Edits to a minibinder against a DUF86 domain-containing protein

The target is a DUF86 domain-containing protein from Actinomycetes: MVDETRVSRLLLALSEELGFLAEEAAAPVARQQDRAVRRGVKYALATAVEACVDIAHHVCASEGWGPLNNNAHSMLVLSRHGVLSADLAGRMSRAVGFRNVLVHEYIEVDEELVTARLADHGDLHEFAAAVAEFVTRSAER

The starting binder is: MIEILLKFLRRLRELRSSGYSSEEISEFIDKYFDILQRAFASDDGDEDAVSDKFEDIYDEARRKRSSKNRKRRR

The predicted pose of the binder on its target:
């Protein structure tokens, strides 16, 4: 059974990072190019995806949908069980890949990709909505 | 903030048990997350204000459904 308190804490953590990203995406280009801001954006992107992975792992564990091969695989498992559409699961799997680059090649990441993800992080919004909907359905056995 | 999110999940269950369509539920979820993210992006997103906005959205959804049901009988 899904722990709603844990899911809620993770959704709040995700929403906090999305609020930061939304604010910085609306900022003037000069601010977006600031070195400290860009580091904060990279951190927020990585942290947001980590929250999504944590949610995916918790849901899979609570429902008995294992074993999971890796973090990206957890998104495909959610799709298999109807939590995510196949399209969203694919986009989330790629977001996990991007997060892996951010944590391993933090200084040498493709800055154009960072800019693109700052401008478009709709997959993370869609993930949050899909989880909220699923949790309300799964409360019934 | 955690209590507000837990209440949101309860409100979703109430709407679902009342027969709201998947589209109506998705619309409500989208409005909720928009409010939450704006609260995190701004300096004036206190917990009571966020809670009030969430309840306004919930009440509005129920009001629209009630009015729609009366029209069906006419």
């Amino acid at each position: 059974m899904v722990d709603e308190t844990r899911v809620s804490r993770l959704l709040l953590a995700l929403s906090e990072e999305l609020g930061f990203l939304a604010e910085e995406a609306a900022a003037p280009v000069a601010r977006q190019q600031d070195r400290a801001v860009r580091r904060g954006v990279k951190y927020a992107l990585a942290t947001a995806v980590e929250a999504c992975v944590d949610i995916a792992h918790h849901v899979c564990a609570s429902e008995g949908w294992g074993p999971l091969n890796n973090n990206a695989h957890s998104m495909l498992v959610l799709s298999r069980h109807g939590v995510l559409s196949a399209d969203l699961a694919g986009r989330m799997s790629r977001a996990v890949g991007f997060r892996n680059v951010l944590v391993h090649e933090y200084i040498e990441v493709d800055e154009e990709l960072v800019t693109a993800r700052l401008a478009d992080h709709g997959d993370l919004h869609e993930f949050a909505a899909a989880v909220a909907e699923f949790v309300t359905r799964s409360a019934e056995r | 903030m955690i209590e507000i999110l837990l209440k949101f999940l309860r409100r979703l269950r109430e709407l679902r048990s009342s027969g709201y369509s998947s589209e109506e539920i998705s619309e409500f979820i989208d409005k909720y997350f928009d409010i939450l993210q704006r609260a995190f992006a701004s300096d004036d997103g206190d917990e009571d204000a966020v809670s009030d906005k969430f309840e306004d959205i919930y009440d509005e959804a129920r009001r629209k459904r009630s009015s729609k049901n009366r029209k069906r009988r006419r």

All structures and outcomes here are computed predictions, and none is a measurement.

Mutant 1. The edit is Ile2Arg, in binder helix 1, where the isoleucine rests against target Ser8 and Arg9. Predicted binding goes down. Arg2 only grazes target Ser8 and Leu12, probably because a flexible, positive side chain sits poorly beside the target's own arginine. The starting design remains the current lead.

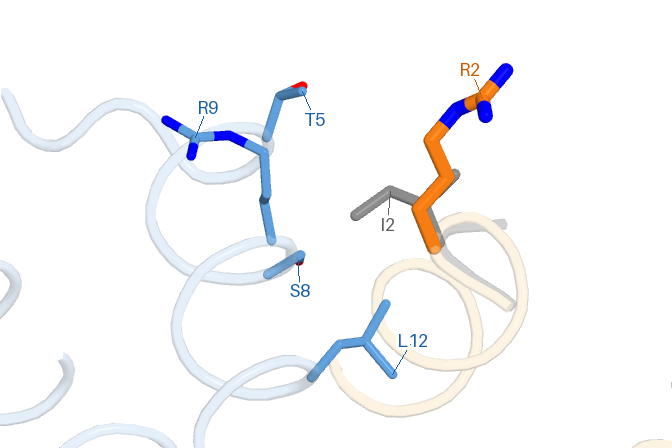
Ile2Arg near target Ser8, Arg9 and Leu12, with the old side chain gray, the new one orange and target residues blue. Each close-up shows one of several predicted models, with close polar atoms joined by dashes; some don't hold up in repeat predictions, and the text doesn't count them.

Mutant 2. Phe8Val, Arg13Val and Arg16His all fall in helix 1. Phe8 touches target Ala132, Arg13 forms a salt bridge with target Glu4 and meets Thr136 and Ala139, and Arg16 hydrogen-bonds to target Thr136 beside Arg137. Predicted binding comes out far weaker than for the current lead. The binder has no reliable placement. Losing an aromatic ring or either long, charged side chain could be responsible.

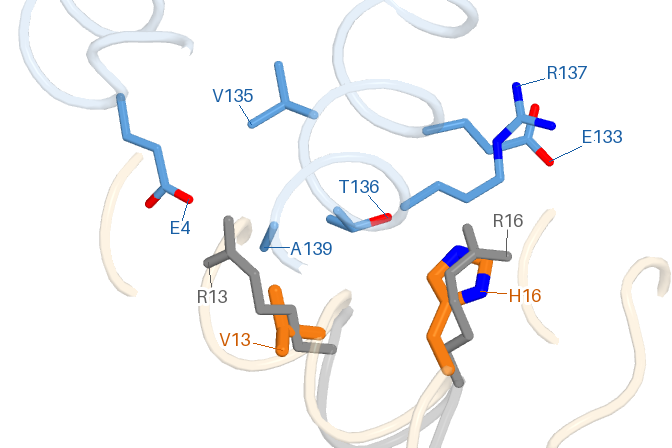
Arg16His and Arg13Val, overlaid on the earlier pose, with target Glu4, Glu133, Thr136 and Arg137.

Mutant 3. The edits are Leu9Phe and Arg16Gln in helix 1 and Gln37Leu in helix 2. Leu9 lightly brushes target Glu4, Ser8, Ala132, Val135 and Thr136. Arg16 meets target Thr136 and Arg137, while Gln37 touches target Leu18 and hydrogen-bonds to His125. Predicted affinity turns out lower. Phe9 settles more firmly and reaches target Leu11, Gln16 keeps the Thr136 hydrogen bond but leaves Arg137, and Leu37 spreads across target Ser15, Leu18, Gly19 and His125 without a hydrogen bond. No single edit can be blamed.

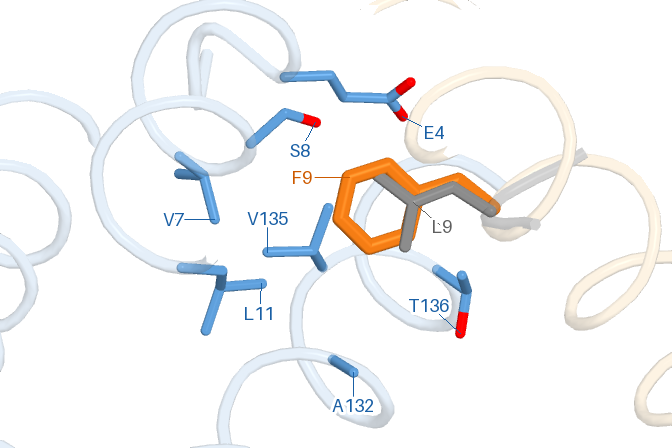
Leu9Phe among target Glu4, Leu11, Ala132, Val135 and Thr136.

Mutant 4. Phe33Leu replaces a helix 2 ring that lies against target Leu11, Ala128, Ala129 and Ala132. Modelled binding drops sharply, and the complex has no dependable arrangement. The target's small alanines probably leave room that a broad, flat ring fills and leucine cannot.

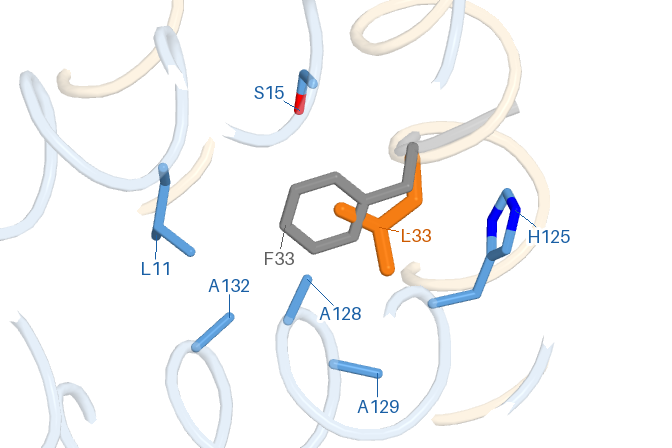
Phe33Leu, overlaid on the earlier pose, with target Leu11, Ala128, Ala129 and Ala132.

Mutant 5. This combines Leu6Glu in helix 1 with Ile29Lys and Leu36Met in helix 2. Leu6 touches target Ser8, Ile29 meets target Ala129 and Glu133, and Leu36 lies on target Leu12 and Ser15. Binding is predicted to be much weaker than for the current lead. The binder's position becomes uncertain. Putting charges in place of nonpolar interface residues is a plausible cause, though the edits are not separated.

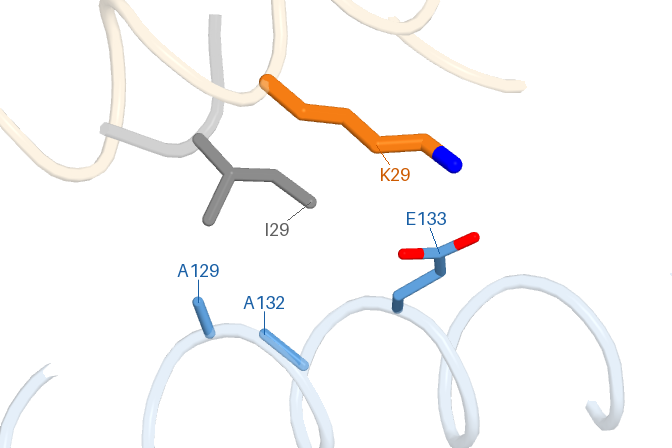
Ile29Lys beside target Ala129, Ala132 and Glu133.

Mutant 6. Gln37Val removes the helix 2 glutamine that touches target Leu18 and hydrogen-bonds to His125. Computed affinity turns out higher. Val37 gives up that bond and sits against target Ser15 and Leu18. A compact nonpolar group seems to suit this spot better than a flexible amide, which is costly to strip of water. This mutant becomes the current lead.

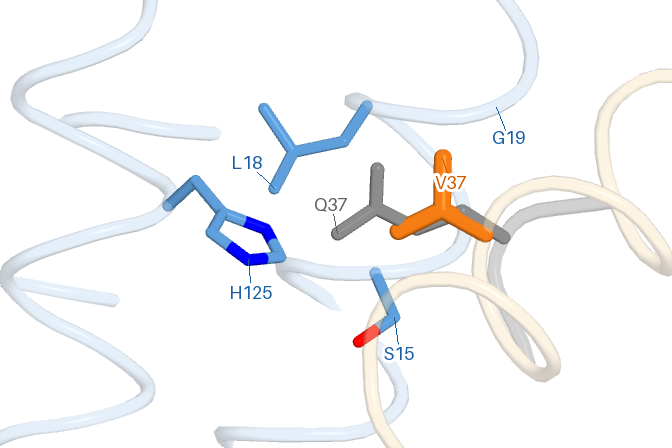
Gln37Val with target Ser15, Leu18, Gly19 and His125.

Mutant 7. Leu9Phe is now made alone, on the current lead, where Leu9 touches target Ala132. Predicted binding stays about where it was. Phe9 adds contact with target Glu4 and Val135, so the ring apparently fits without bringing a net benefit. Leu9 is kept.

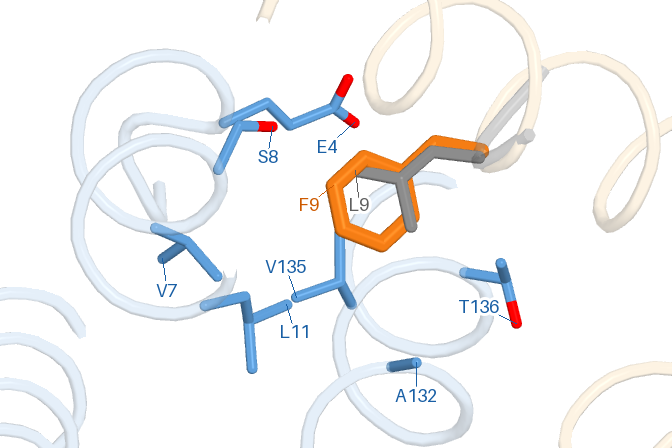
Leu9Phe with target Glu4, Ala132 and Val135.

Mutant 8. Leu9Phe is joined by Ser26Lys and Asp30Tyr in helix 2. Leu9 touches target Ala132, Ser26 has no consistent partner, and Asp30 only skims target Ala129. Modelled binding comes out about equal to that of the current lead. Phe9 meets target Leu11, Ala132 and Val135, Lys26 reaches target Glu133, and Tyr30 lies on target Glu126 and Ala129. Meanwhile binder Leu5 loses target Leu11 and binder Phe33 loses target Ala129, which may cancel the gains. The edits are not kept.

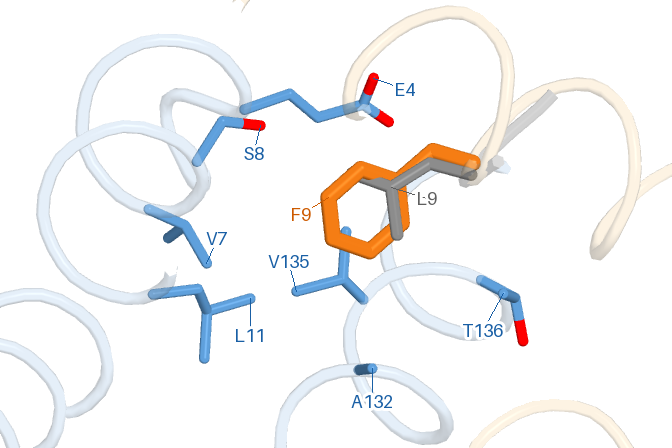
Leu9Phe with target Leu11, Ala132 and Val135.

Mutant 9. Phe33Val alters the ring that covers target Leu11, Ala128, Ala129 and Ala132. Predicted affinity turns out far lower. Val33 retains only Ala129, and binder Arg16 loses a salt bridge with target Glu133 that it makes in the current lead. As with leucine, a smaller side chain probably leaves this patch underfilled.

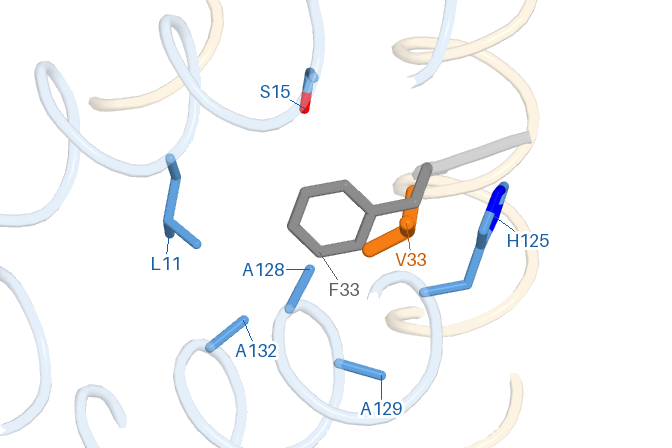
Phe33Val facing target Leu11, Ala128, Ala129 and Ala132.

Mutant 10. The edits are Phe8Asp, Arg13Gln and Arg16Lys. Phe8 touches target Ala132, and Arg13 pairs with target Glu4 while meeting Thr136 and Ala139. Arg16 forms a salt bridge with target Glu133 and hydrogen-bonds to its backbone and to Thr136, close to the like-charged Arg137. Predicted binding falls steeply, with no trustworthy placement of the binder. Aspartate puts charge at a nonpolar contact, glutamine cannot form a salt bridge, and lysine offers fewer hydrogen bonds than arginine. Any of these could contribute.

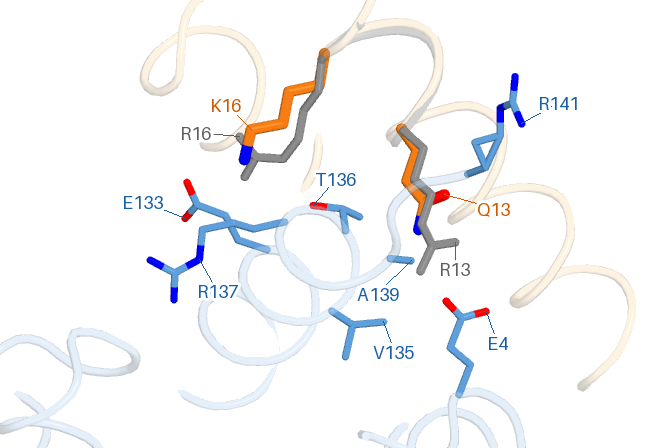
Arg16Lys and Arg13Gln with target Glu4, Glu133, Thr136 and Arg137.

Mutant 11. Phe8Arg changes only the helix 1 ring that touches target Ala132. Computed binding comes out far weaker than for the current lead, and the binding geometry is unresolved. That small contact hardly explains so large a loss. The ring may also support the binder's own helix packing, a role that would fit the valine and aspartate mutants too.

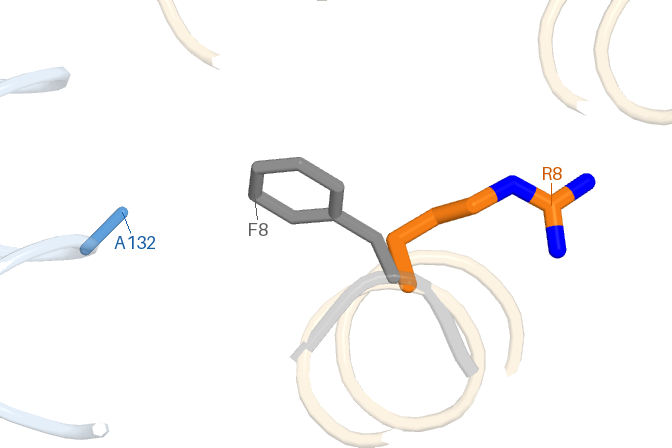
Phe8Arg, overlaid on the earlier pose, beside target Ala132.

Mutant 12. Val37Phe enlarges the side chain resting on target Ser15 and Leu18. Predicted affinity turns out lower. Phe37 keeps those partners and adds target His125, so the contacts alone do not explain the decline. The ring may be too bulky to sit comfortably here. Val37 stays.

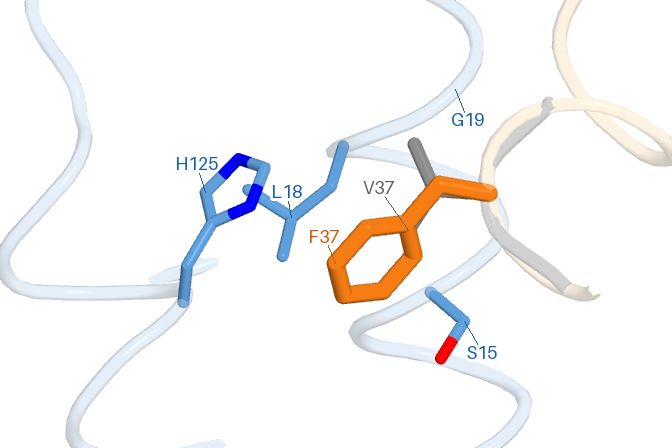
Val37Phe with target Ser15, Leu18 and His125.

Mutant 13. This combines Leu5Met in helix 1 with Phe33Leu and Leu36Tyr. Leu5 touches target Ser8, Leu11 and Leu12, Phe33 spans target Leu11, Ala128, Ala129 and Ala132, and Leu36 meets target Leu12 and Ser15. Modelled binding goes down a long way. Met5 preserves its partners, but Leu33 loses target Leu11 and Ala132, and Tyr36 loses target Ser15. Phe33Leu is the likeliest cause, since it was very costly alone in the starting design.

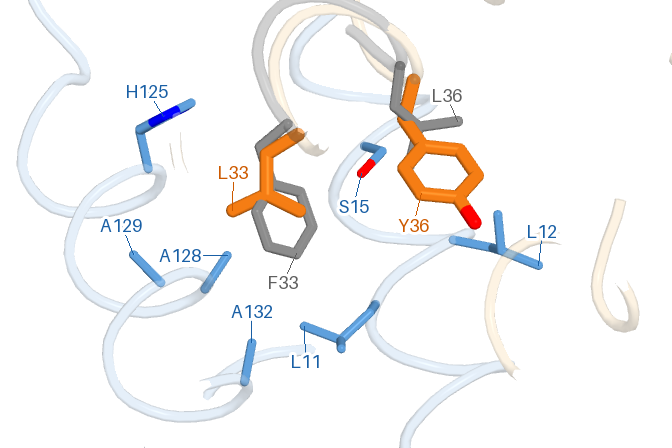
Phe33Leu and Leu36Tyr with target Leu11, Leu12, Ser15, Ala128, Ala129 and Ala132.

Mutant 14. Ile4Pro, Leu5Met and Leu12Ala all lie in helix 1. Ile4 makes no lasting target contact, Leu5 touches target Ser8, Leu11 and Leu12, and the binder's Leu12 meets target Ala132 and Thr136. Predicted binding comes out stronger than for the current lead. Pro4 stays clear of the target, Met5 keeps the same partners, and Ala12 retains only Thr136. Binder Leu9 gains target Val135, and binder Arg13 hydrogen-bonds to the Val135 backbone while leaving target Ala139. The smaller alanine may let the helix settle differently, but the credit belongs to the set. All three edits enter the current lead.

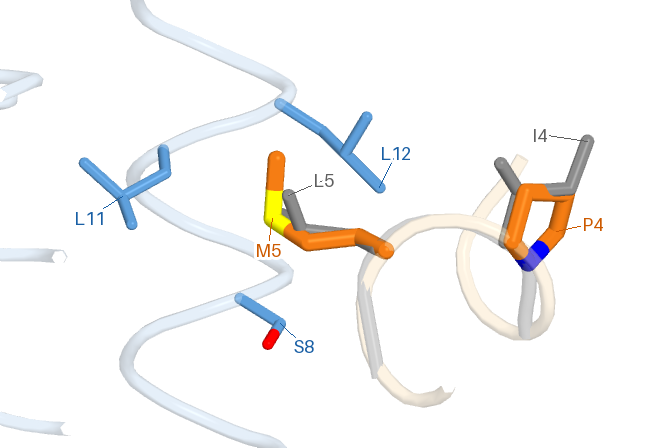
Leu5Met and Ile4Pro with target Ser8, Leu11 and Leu12.

Mutant 15. The edits are Asp30Tyr, Asp34Ser and Phe40Leu, all in helix 2. Asp30 grazes target Ala129, Asp34 has no regular partner, and Phe40 covers target Leu12, Ser15 and Glu16. Computed affinity turns out much lower. Tyr30 meets target His125, Ser34 brushes it, and Leu40 loses target Leu12. Binder Leu9, Ala12 and Val37 also lose target Val135, Thr136 and His125, respectively. Tyr30 was tolerated in mutant 8, so suspicion leans toward the missing ring at position 40, though that edit is not isolated.

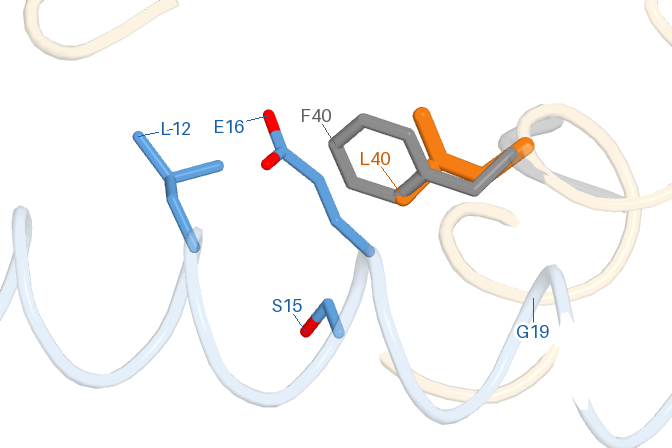
Phe40Leu with target Leu12, Ser15 and Glu16.

Mutant 16. Ile29Tyr, Phe33Tyr and Ala41Pro run along helix 2. Ile29 touches target Ala129, Ala132 and Glu133, Phe33 covers target Leu11 and the neighboring alanines, and Ala41 meets target Gly19. Predicted binding drops heavily, and the binder cannot be placed with assurance. Crowding at position 29, a buried hydroxyl at 33 and a proline disturbing the helix are all possible reasons.

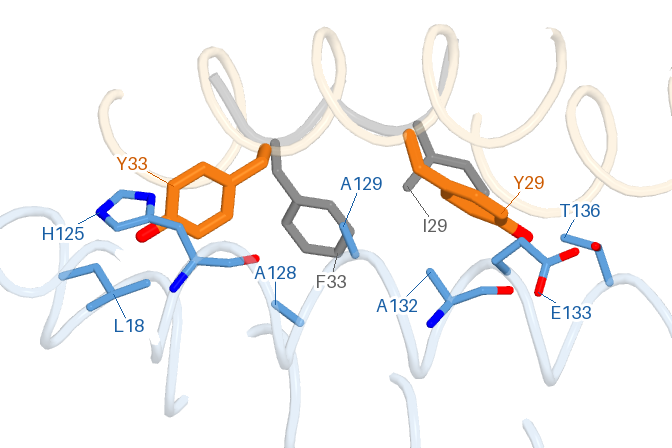
Phe33Tyr and Ile29Tyr, overlaid on the earlier pose, with target Ala128, Ala129, Ala132 and Glu133.

Mutant 17. The edits are Arg13Val, Val37Ile and Ala41Asn. Arg13 pairs with target Glu4, hydrogen-bonds to the Val135 backbone and touches Thr136. Val37 meets target Ser15, Leu18 and His125, and Ala41 faces target Gly19. Modelled binding comes out weaker than for the current lead. Val13 touches target Thr136 and Ala139 without polar bonds, Ile37 loses target His125, and Asn41 adds target Glu23. Binder Leu6 and Arg16 gain contacts, while binder Leu9 and Ala12 lose target Val135 and Thr136. The missing salt bridge and hydrogen bond plausibly contribute, although the other edits may too.

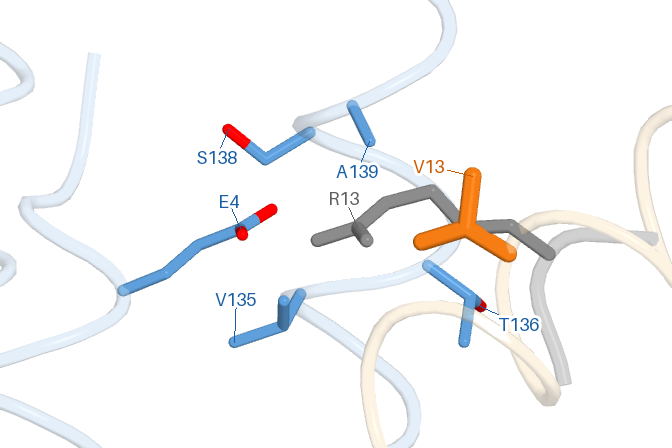
Arg13Val with target Glu4, Val135, Thr136 and Ala139.

The best design overall is mutant 14, carrying Ile4Pro, Leu5Met, Leu12Ala and Gln37Val. It is predicted to bind far better than the start, through a confidently modelled interface.

Its sequence is: MIEPMLKFLRRARELRSSGYSSEEISEFIDKYFDILVRAFASDDGDEDAVSDKFEDIYDEARRKRSSKNRKRRR

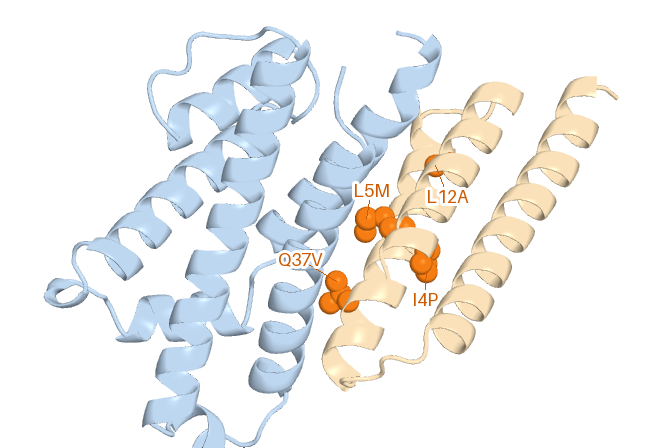
The final complex, with the target pale blue, the binder pale orange and side chains that differ from the start shown as orange spheres.

Against this target, the predictions favor a mostly nonpolar binder face laid across helices. The clearest requirements are phenylalanine at binder position 33, over target Leu11, Ala128, Ala129 and Ala132, and a compact valine at 37, by target Ser15 and Leu18. Single edits also support keeping binder Phe8 and Ile2, while position 9 accepts leucine or phenylalanine.

Evidence from combined edits is less certain. It favors Ile29 by target Ala129, Leu36 and Phe40 over target Leu12 and Ser15, a small Ala41 opposite target Gly19, and Pro4, Met5 and Ala12 as a group. It also favors arginines at binder positions 13 and 16, which form salt bridges with target Glu4 and Glu133 and hydrogen-bond to the target's Val135 backbone and Thr136.

The predictions argue against shrinking binder Phe33, placing an aromatic ring at 37, or putting arginine at 2 or 8. Extra contacts from larger side chains do not by themselves improve predicted binding.